# Editing an antibody against a DUF2188 protein

A lone phenylalanine sits on a surface crowded with charge. It is the only aromatic residue at this site on a DUF2188 domain-containing protein from Enterobacteriaceae, and it belongs to a helix lined with glutamates, near strands and loops rich in lysine.

The target sequence: MDNYHITKDGDKWKLQKEGNERPSKTATTKNEIVEEMREFMKDKTGSVKIHKEDGRIQEERTYQRKDDPKKSKG

The starting binder, an antibody Fv: VH: DVQLQESGPGLVKPSQSLSLTCSVTGYSISSSHPWSWIRQFPGNKLEWMGYIYGSGRTYFNPSLKSRFSITRDTSKNQFFLKLNSVTTEDTATYYCTRGAEDGFDPEFWGQGTSVTVSS VL: DIQLTQTTSSLSASLGDRVTISCRASQDIRKSLNWYQQKPDGTVKLLIYYASNLQSGVPSRFTASGSGRDYSLAISNLEQEDIATYFCQQSYDRPYTFGGGTKLEIK

This is the structural model for those sequences.
């Protein structure tokens, strides 16, 4: 099960998998990074902990993979 | 093996609209990848124009203001650009790309299609 | 917008040489820097992502490094197929932007 965090990083927000140095997504606003997370997670199974600006966890969302994007018609 | 192919008119008159199609094979555009348009001007300058997700969600380069839109047809596995009110400054080679899921890095590029805006 | 500067617009080198291409960002881009190869026929290929990671299928004679504002691509043991224009590109902040390119010729 993959675990991700949305955190503020300077003037930007990031979505980052636990243990990775590279963010998976970044955005200027919290609303934008949440939208990026929805797109990113729609083909994945995992959890995302969404933090406040002060670093405390605000909420957690869980996802289950539903589609196979490879060579699908549809 | 994803493949992307641009198509559309090579010549457009000023003030008209430019419409291009990206046809995608070997991968579904309904995936979580961002699908982008990038253009290259004479003199080699590259400009990222924007992306669309399979859901229809988009982000555009502000330099294009309200002239530019990206749409998709998931049943045809195609996405499209429309650029209104073109001028000679829109003369470029237009590429469509699939971006990485991690980040937005254009990983796979079409061969590009040349568009000239001229009277 | 984040500007990327490739101060060298063209390079000429011999087969077997090592060359280095530089890219400087107008601000810290936290390693969110990619390198692309554009062949003379216009085809474009991703070489390096996130400053130093080699894309699958790219020969190991391509290497890259950098952080903050300063990034470089090195090509060792130059081959004829390396004739191309090389672009850096940042994915740190929208709109994503490219460097002006460095054209490599082999004499």
């Amino acid at each position: 099960m993959d675990n991700y965090h949305i955190t503020k990083d300077g003037d930007k927000w990031k979505l980052q998998k636990e243990g990775n140095e590279r963010p998976s997504k970044t955005a200027t606003t919290k609303n934008e990074i949440v939208e990026e997370m929805r797109e990113f997670m729609k083909d994945k199974t995992g959890s995302v902990k969404i933090h406040k600006e002060d670093g405390r966890i605000q909420e957690e969302r869980t996802y289950q993979r539903k589609d196979d994007p490879k060579k699908s018609k549809g | 093996d994803v493949q992307l192919q641009e198509s559309g008119p090579g010549l457009v008159k000023p003030s008209q609209s430019l419409s291009l199609t990206c046809s995608v094979t070997g991968y579904s555009i309904s995936s979580s990848h961002p699908w982008s348009w990038i253009r290259q001007f004479p003199g080699n300058k590259l400009e990222w124009m924007g992306y669309i997700y399979g859901s229809g969600r988009t982000y555009f380069n502000p330099s294009l203001k309200s002239r530019f839109s990206i749409t998709r047809d998931t049943s045809k596995n195609q996405f499209f650009l429309k650029l209104n009110s073109v001028t000679t400054e829109d003369t470029a080679t237009y590429y469509c790309t699939r971006g990485a899921e991690d980040g937005f890095d254009p990983e796979f590029w079409g061969q590009g299609t040349s568009v000239t805006v001229s009277s | 917008d984040i500007q990327l500067t490739q101060t060298t617009s063209s390079l000429s080198a011999s087969l077997g040489d090592r060359v280095t291409i530089s890219c400087r960002a107008s601000q810290d881009i936290r390693k969110s820097l990619n390198w692309y190869q554009q062949k003379p026929d216009g085809t474009v290929k991703l070489l390096i992502y996130y400053a130093s990671n080699l894309q699958s299928g790219v020969p190991s004679r391509f290497t890259a490094s950098g952080s903050g504002r300063d990034y470089s691509l090195a090509i060792s043991n130059l081959e004829q197929e390396d004739i191309a224009t090389y672009f850096c590109q940042q994915s740190y902040d929208r709109p994503y932007t490219f460097g002006g390119g460095t054209k490599l010729e082999i004499k």

That phenylalanine is the target's F40. The antibody's heavy chain meets it, along with helix residues E36 and E39 and strand residues S24 and K25. The light chain reaches D9, K12 and E21, and both chains touch R22.

Antibody residues are always labelled heavy or light, and numbering runs sequentially along each chain. Unlabelled residues belong to the target. Each variant is built on, and compared with, the best design so far, called the parent sequence. All structures and binding effects here are computed, and none is measured in a laboratory.

## 1. Heavy Y53->F

Heavy Y53, in CDR-H2, hydrogen-bonds to K25 and E36 while its ring rests against E36 and E39. Phenylalanine keeps the ring and drops the hydroxyl.

The variant comes out far behind in the prediction. The model finds no reliable placement for it, so new contacts cannot be read, but the result suggests that the hydroxyl helps anchor the loop among these charged side chains.

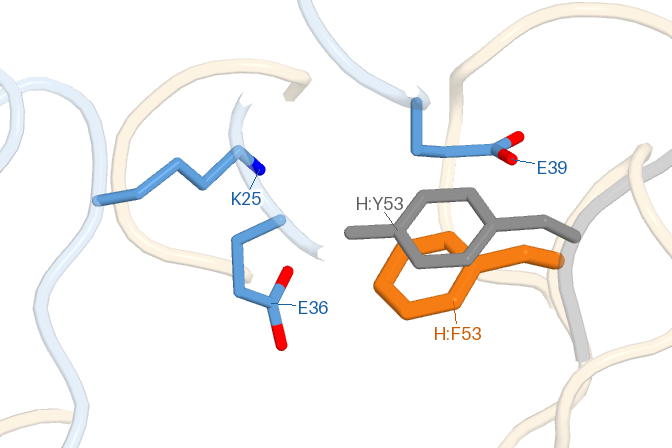
Heavy Y53->F near K25, E36 and E39, with the old side chain gray, the new one orange and target residues blue. The close-ups each come from a single predicted structure, whose polar contacts are dashed; some don't hold up in repeat predictions, and the text doesn't count them.

## 2. Heavy Y53->W

Tryptophan puts a larger ring system in place of the same tyrosine, the partner of K25, E36 and E39.

This is predicted to diminish binding. Heavy W53 leans on E39 but makes no hydrogen bond to K25 or E36. Extra aromatic surface seems a poor substitute for a well-placed polar tip.

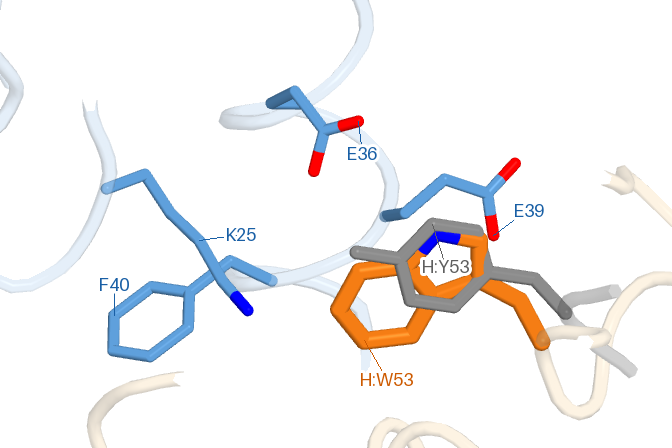
Heavy Y53->W with K25, E36, E39 and F40.

## 3. Heavy F104->E

Heavy F104, in CDR-H3, lies against K25 and E36. The edit trades its hydrophobic ring for a negative charge.

The prediction is about level, so the parent sequence stays. Heavy E104 forms a salt bridge with K25, but it also sits close to the like charge of E36, and heavy Y53 loses its hydrogen bond to that glutamate. Benefit and cost may cancel.

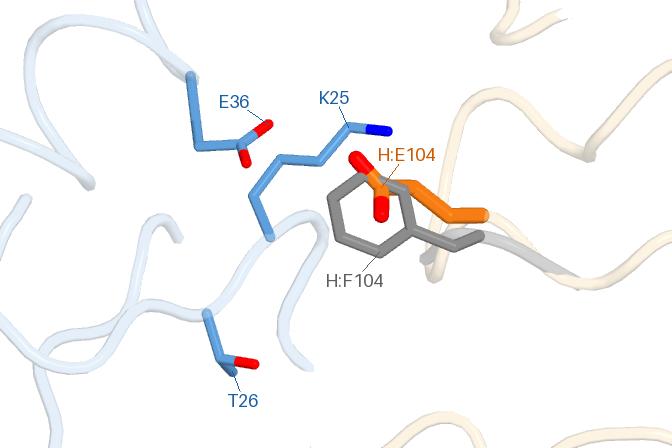
Heavy F104->E beside K25, T26 and E36.

## 4. Light Y49->W

Light Y49 is a framework residue that only grazes R22. Here it becomes the bulkier tryptophan.

The edit is predicted to be tolerated, with no clear advantage, and is not kept. Light W49 does settle against R22. Aromatic rings often suit arginine's flat, charged end, but this added contact appears to count for little.

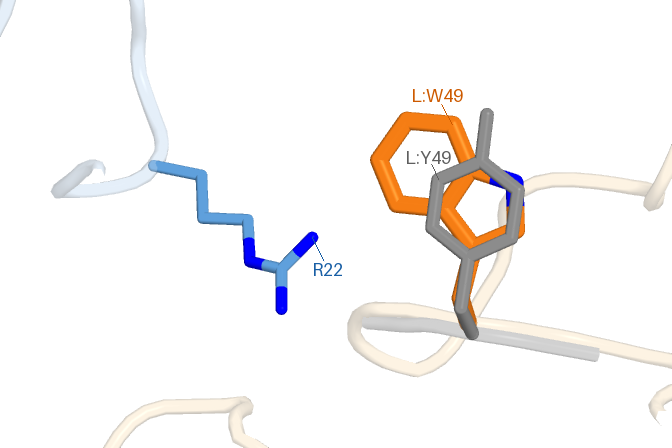
Light Y49->W next to R22.

## 5. Heavy Y51->V

Heavy Y51, another CDR-H2 tyrosine, hydrogen-bonds to E36. Valine is short, branched and nonpolar.

By the model, this variant is far less likely to bind, and its position on the target is uncertain. Valine cannot supply the bond to E36, which may explain the drop, though losing the ring could also unsettle the loop.

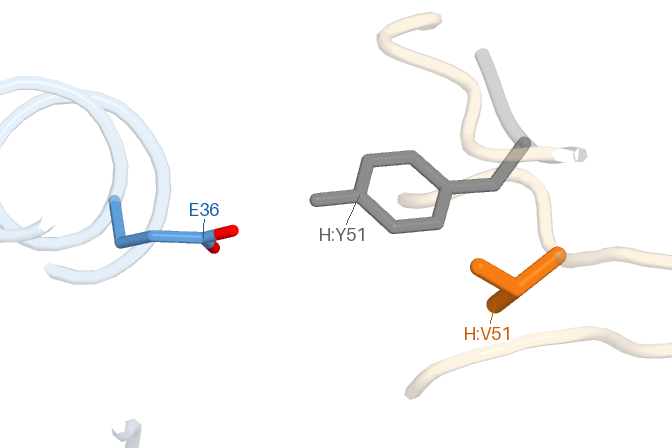
Heavy Y51->V and the target's E36.

## 6. Heavy G26->E

Heavy G26, in CDR-H1, has no lasting contact with the target. Glutamate adds a side chain and a charge.

Predicted binding is essentially unchanged, and the glycine stays. Heavy E26 merely brushes K71, near the target's C-terminus. Opposite charges that never form a steady pair probably contribute little.

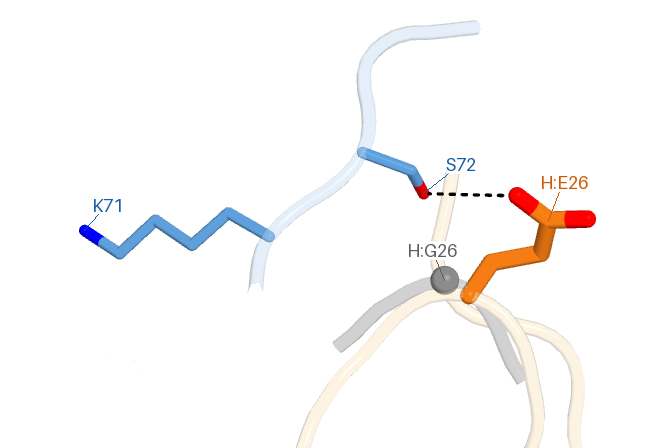
Heavy G26->E with K71 and S72.

## 7. Heavy S28->R/Y53->V

Heavy S28, in CDR-H1, makes no consistent target contact, while heavy Y53 engages K25, E36 and E39. The serine grows into arginine and the tyrosine shrinks to valine.

Together the edits give a predicted loss. Heavy R28 just skims S72, and heavy V53 retains contact only with E39. The backbones of heavy G54 and heavy S55 gain hydrogen bonds to E39, but heavy Y51 lets go of E36. Weaker recognition of E36 is a plausible cause, although the edits' effects cannot be separated.

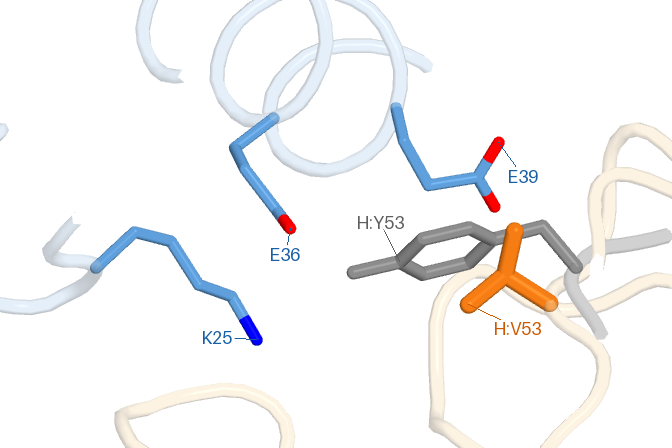
Heavy Y53->V near K25, E36 and E39.

## 8. Heavy E101->Q

Heavy E101, in CDR-H3, rests on F40 and hydrogen-bonds to K25 through its backbone. Its charge forms a salt bridge with K44 but also lies near the acidic D43. Glutamine has nearly the same shape and is neutral.

The variant comes out ahead in the prediction and becomes the parent sequence. Heavy Q101 preserves the F40 and K25 contacts and now hydrogen-bonds to K44, while light S91 gains a hydrogen bond to R22. Relief from repulsion by D43 probably outweighs the surrendered salt bridge.

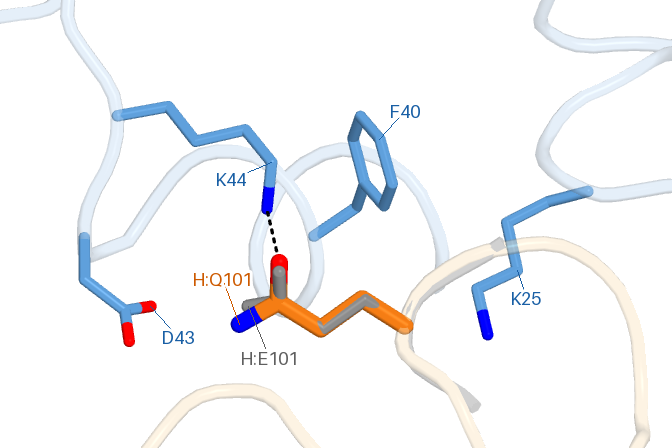
Heavy E101->Q among K25, F40, D43 and K44.

## 9. Heavy G103->D

Heavy G103 pairs its backbone with that of S24 and also hydrogen-bonds to K25. Aspartate adds an acidic side chain at this CDR-H3 position.

The edit is predicted to be damaging. Heavy D103 keeps the S24 pairing and forms a salt bridge with R22, but the K25 bond disappears. Light Y50 also loses touch with E21, and light S91 with R22. Glycine's compactness may suit this close approach to the strand, and R22 already has an acidic partner in heavy D105.

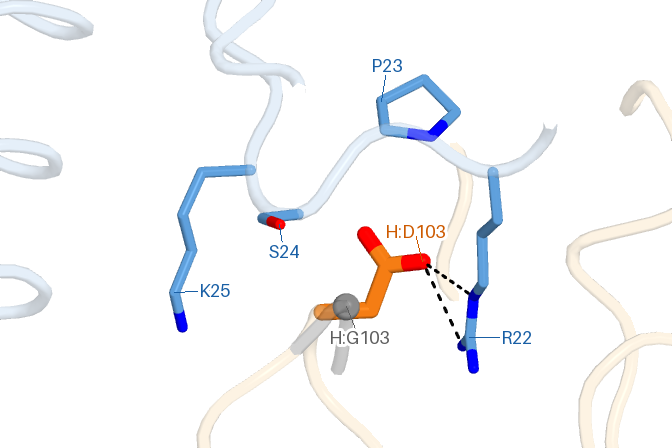
Heavy G103->D alongside R22, P23, S24 and K25.

## 10. Light S32->Y

Light S32, in CDR-L1, has no regular partner on the target. Tyrosine reaches much farther.

The result is a predicted loss. Light Y32 lies against R22 and P23 and hydrogen-bonds to the P23 backbone. New hydrogen bonds also join heavy S28 to P69 and heavy Q101 to D43. However, light Y50 parts from E21, and the hydrogen bonds from light S91 to R22 and light Y92 to K12 vanish. The ring seems to make its contacts at its neighbours' expense.

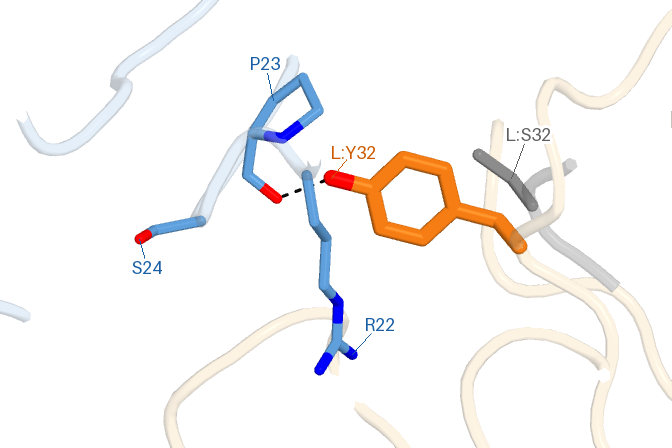
Light S32->Y with R22, P23 and S24.

## 11. Heavy Y53->F

In the parent sequence carrying heavy Q101, heavy Y53 hydrogen-bonds to E36 and lies against E36 and E39. Its hydroxyl is removed in this new setting.

The model makes binding far less likely. Heavy F53 touches only E39, and heavy Y51 loses its own hydrogen bond to E36. This suggests that the neighbouring tyrosines hold that glutamate cooperatively.

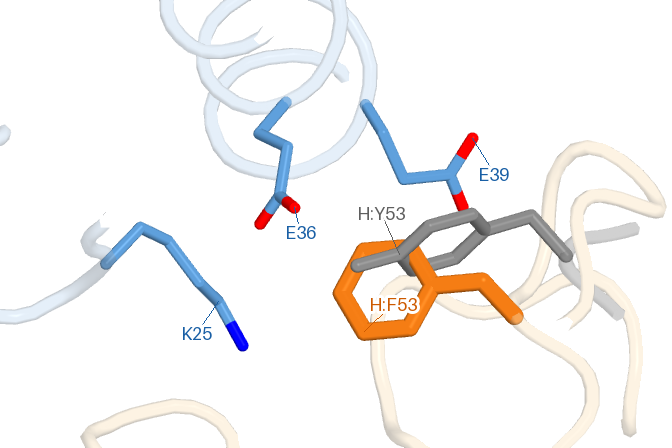
Heavy Y53->F with K25, E36 and E39.

## 12. Heavy R57->N

Heavy R57, in CDR-H2, lies against E35 on the helix. Asparagine is shorter and uncharged.

The variant roughly ties with the parent sequence in the prediction and is set aside. Heavy N57 contacts E39 instead, light D93 sits closer against K12, and heavy S32 slips off F40. A positive charge here appears dispensable, despite the acidic surroundings.

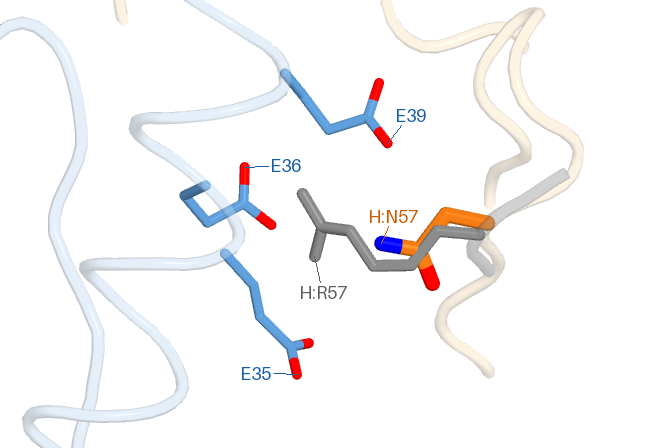
Heavy R57->N near E35, E36 and E39.

## 13. Heavy Y53->H

Histidine offers a smaller, polar ring in place of the tyrosine that bonds to E36 and rests on E39.

A large predicted loss follows, with no dependable arrangement of the complex. Histidine can donate hydrogen bonds, but it probably cannot reach as far as tyrosine's hydroxyl.

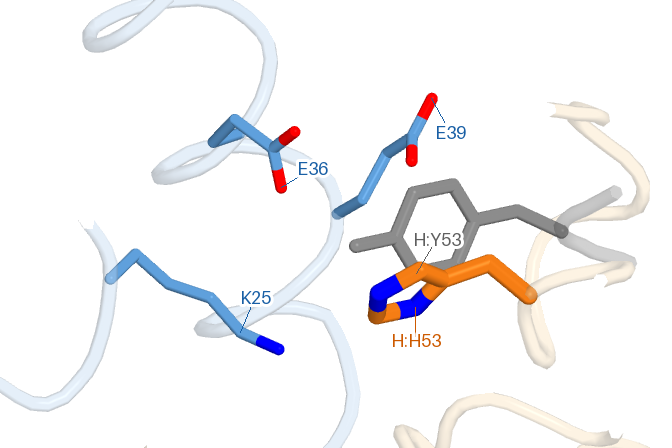
Heavy Y53->H beside K25, E36 and E39.

## 14. Heavy G103->D/E107->D

Heavy G103 makes backbone hydrogen bonds with S24 and K25, while heavy E107, also in CDR-H3, has no steady target contact. Both become aspartate.

The pair comes out behind in the prediction. Heavy D103 again bridges to R22 and keeps the S24 pairing without the K25 bond, and heavy D107 stays clear of the target. Heavy S28 bonds to P69 and heavy Q101 to D43, but heavy D102 loses contact with F40. Since heavy G103->D is also unfavorable alone, it is the likelier cause.

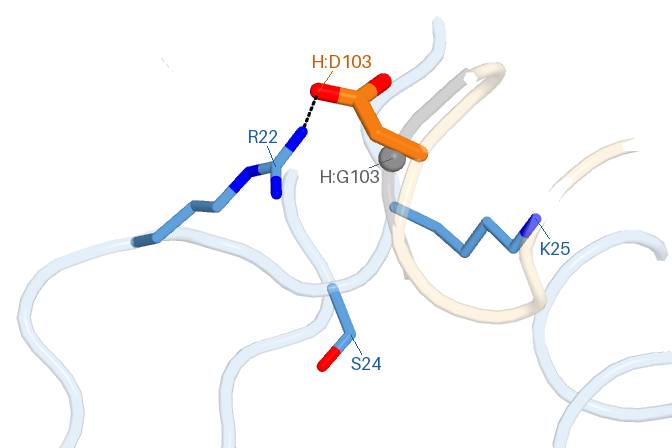
Heavy G103->D near R22, S24 and K25.

## 15. Heavy Y53->D

Aspartate replaces the tyrosine lying against E36 and E39 with a short, negative side chain.

This is predicted to diminish binding sharply, and the model cannot settle on how the partners meet. Aspartate likely fails to replace tyrosine's reach and hydrogen-bond donor, and it may also repel the nearby glutamates.

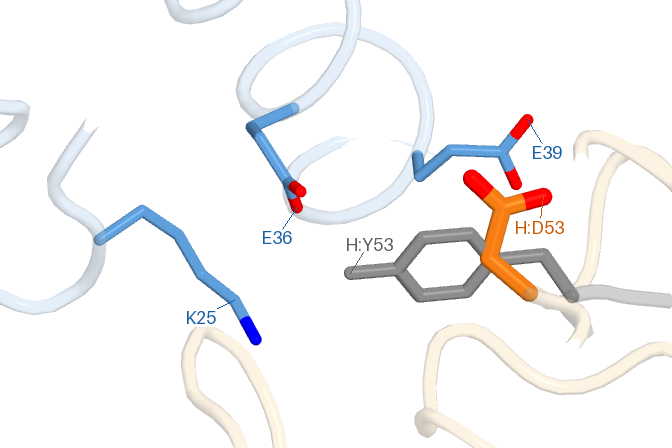
Heavy Y53->D laid onto the parent sequence's pose, with K25, E36 and E39.

## 16. Heavy F104->D

In the current parent sequence, heavy F104 makes only glancing contact with R22. Aspartate introduces an acid one carbon shorter than the glutamate of variant 3.

The edit is predicted to boost binding and is carried forward. Heavy D104 forms a salt bridge with K25, though it too lies near E36. Hydrogen bonds appear from heavy Y53 to K25, heavy S32 to K44 and the heavy D102 backbone to R22. In exchange, heavy D102 leaves F40, and the bonds from heavy G103 to K25 and light S91 to R22 are lost.

The shorter acid may pair with K25 without disturbing heavy Y53's hold on E36. Glutamate was tried in a different parent sequence, however, so length may not be the whole explanation.

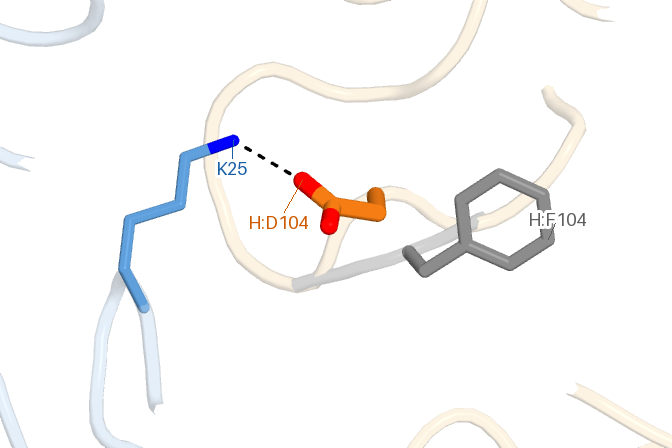
Heavy F104->D and the target's K25.

## 17. Heavy E107->D/light Y92->F

Heavy E107 has no steady contact with the target. Light Y92, in CDR-L3, rests against K12 and hydrogen-bonds to it through its backbone. The edits shorten the acid and remove the tyrosine's hydroxyl.

The combination is predicted to be advantageous, and both edits are kept. Heavy D107 remains out of contact, and light F92 engages K12 as the tyrosine did. The contacts do not explain the gain, and neither edit is tested alone.

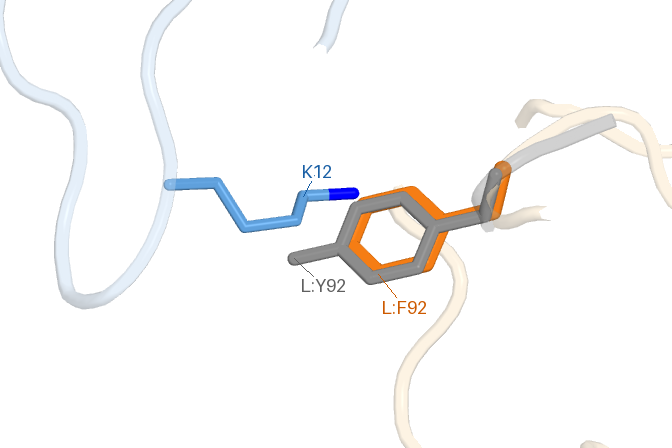
Light Y92->F beside K12.

## What the predictions favor

The best design carries heavy E101->Q/F104->D/E107->D and light Y92->F. It comes out far ahead of the starting antibody in the prediction, with a confidently modelled interface.

Its sequence: VH: DVQLQESGPGLVKPSQSLSLTCSVTGYSISSSHPWSWIRQFPGNKLEWMGYIYGSGRTYFNPSLKSRFSITRDTSKNQFFLKLNSVTTEDTATYYCTRGAQDGDDPDFWGQGTSVTVSS VL: DIQLTQTTSSLSASLGDRVTISCRASQDIRKSLNWYQQKPDGTVKLLIYYASNLQSGVPSRFTASGSGRDYSLAISNLEQEDIATYFCQQSFDRPYTFGGGTKLEIK

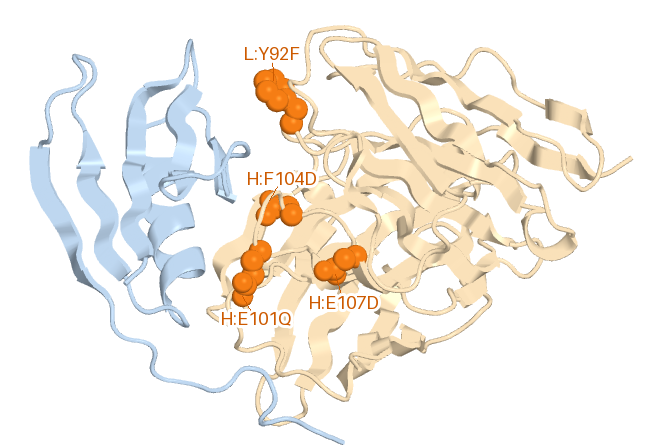
The final complex, with the target pale blue, the binder pale orange and side chains that differ from the start shown as orange spheres.

At the helix, the predictions favor tyrosines at heavy 51 and heavy 53, both hydrogen-bonding to E36. Every variant that replaces either one is a predicted loss. Heavy S55 holds E39, and light R94 pairs with E36.

In CDR-H3, they favor neutral glutamine at heavy 101, where F40, D43 and K44 meet, and glycine at heavy 103 against the S24 backbone. Short acids suit heavy 104 and heavy 105, facing K25 and R22. The light chain completes the modelled interface with complementary charges: light R30 for D9, light K31 for E21 and light D93 for K12, which also rests against the ring at light 92.

The predictions argue against a negative charge beside D43, an aspartate at heavy 103 and a bulky ring at light 32. On this highly charged surface, a new contact seems worthwhile only when it fits the neighbouring charges and preserves the tyrosines' hold on E36.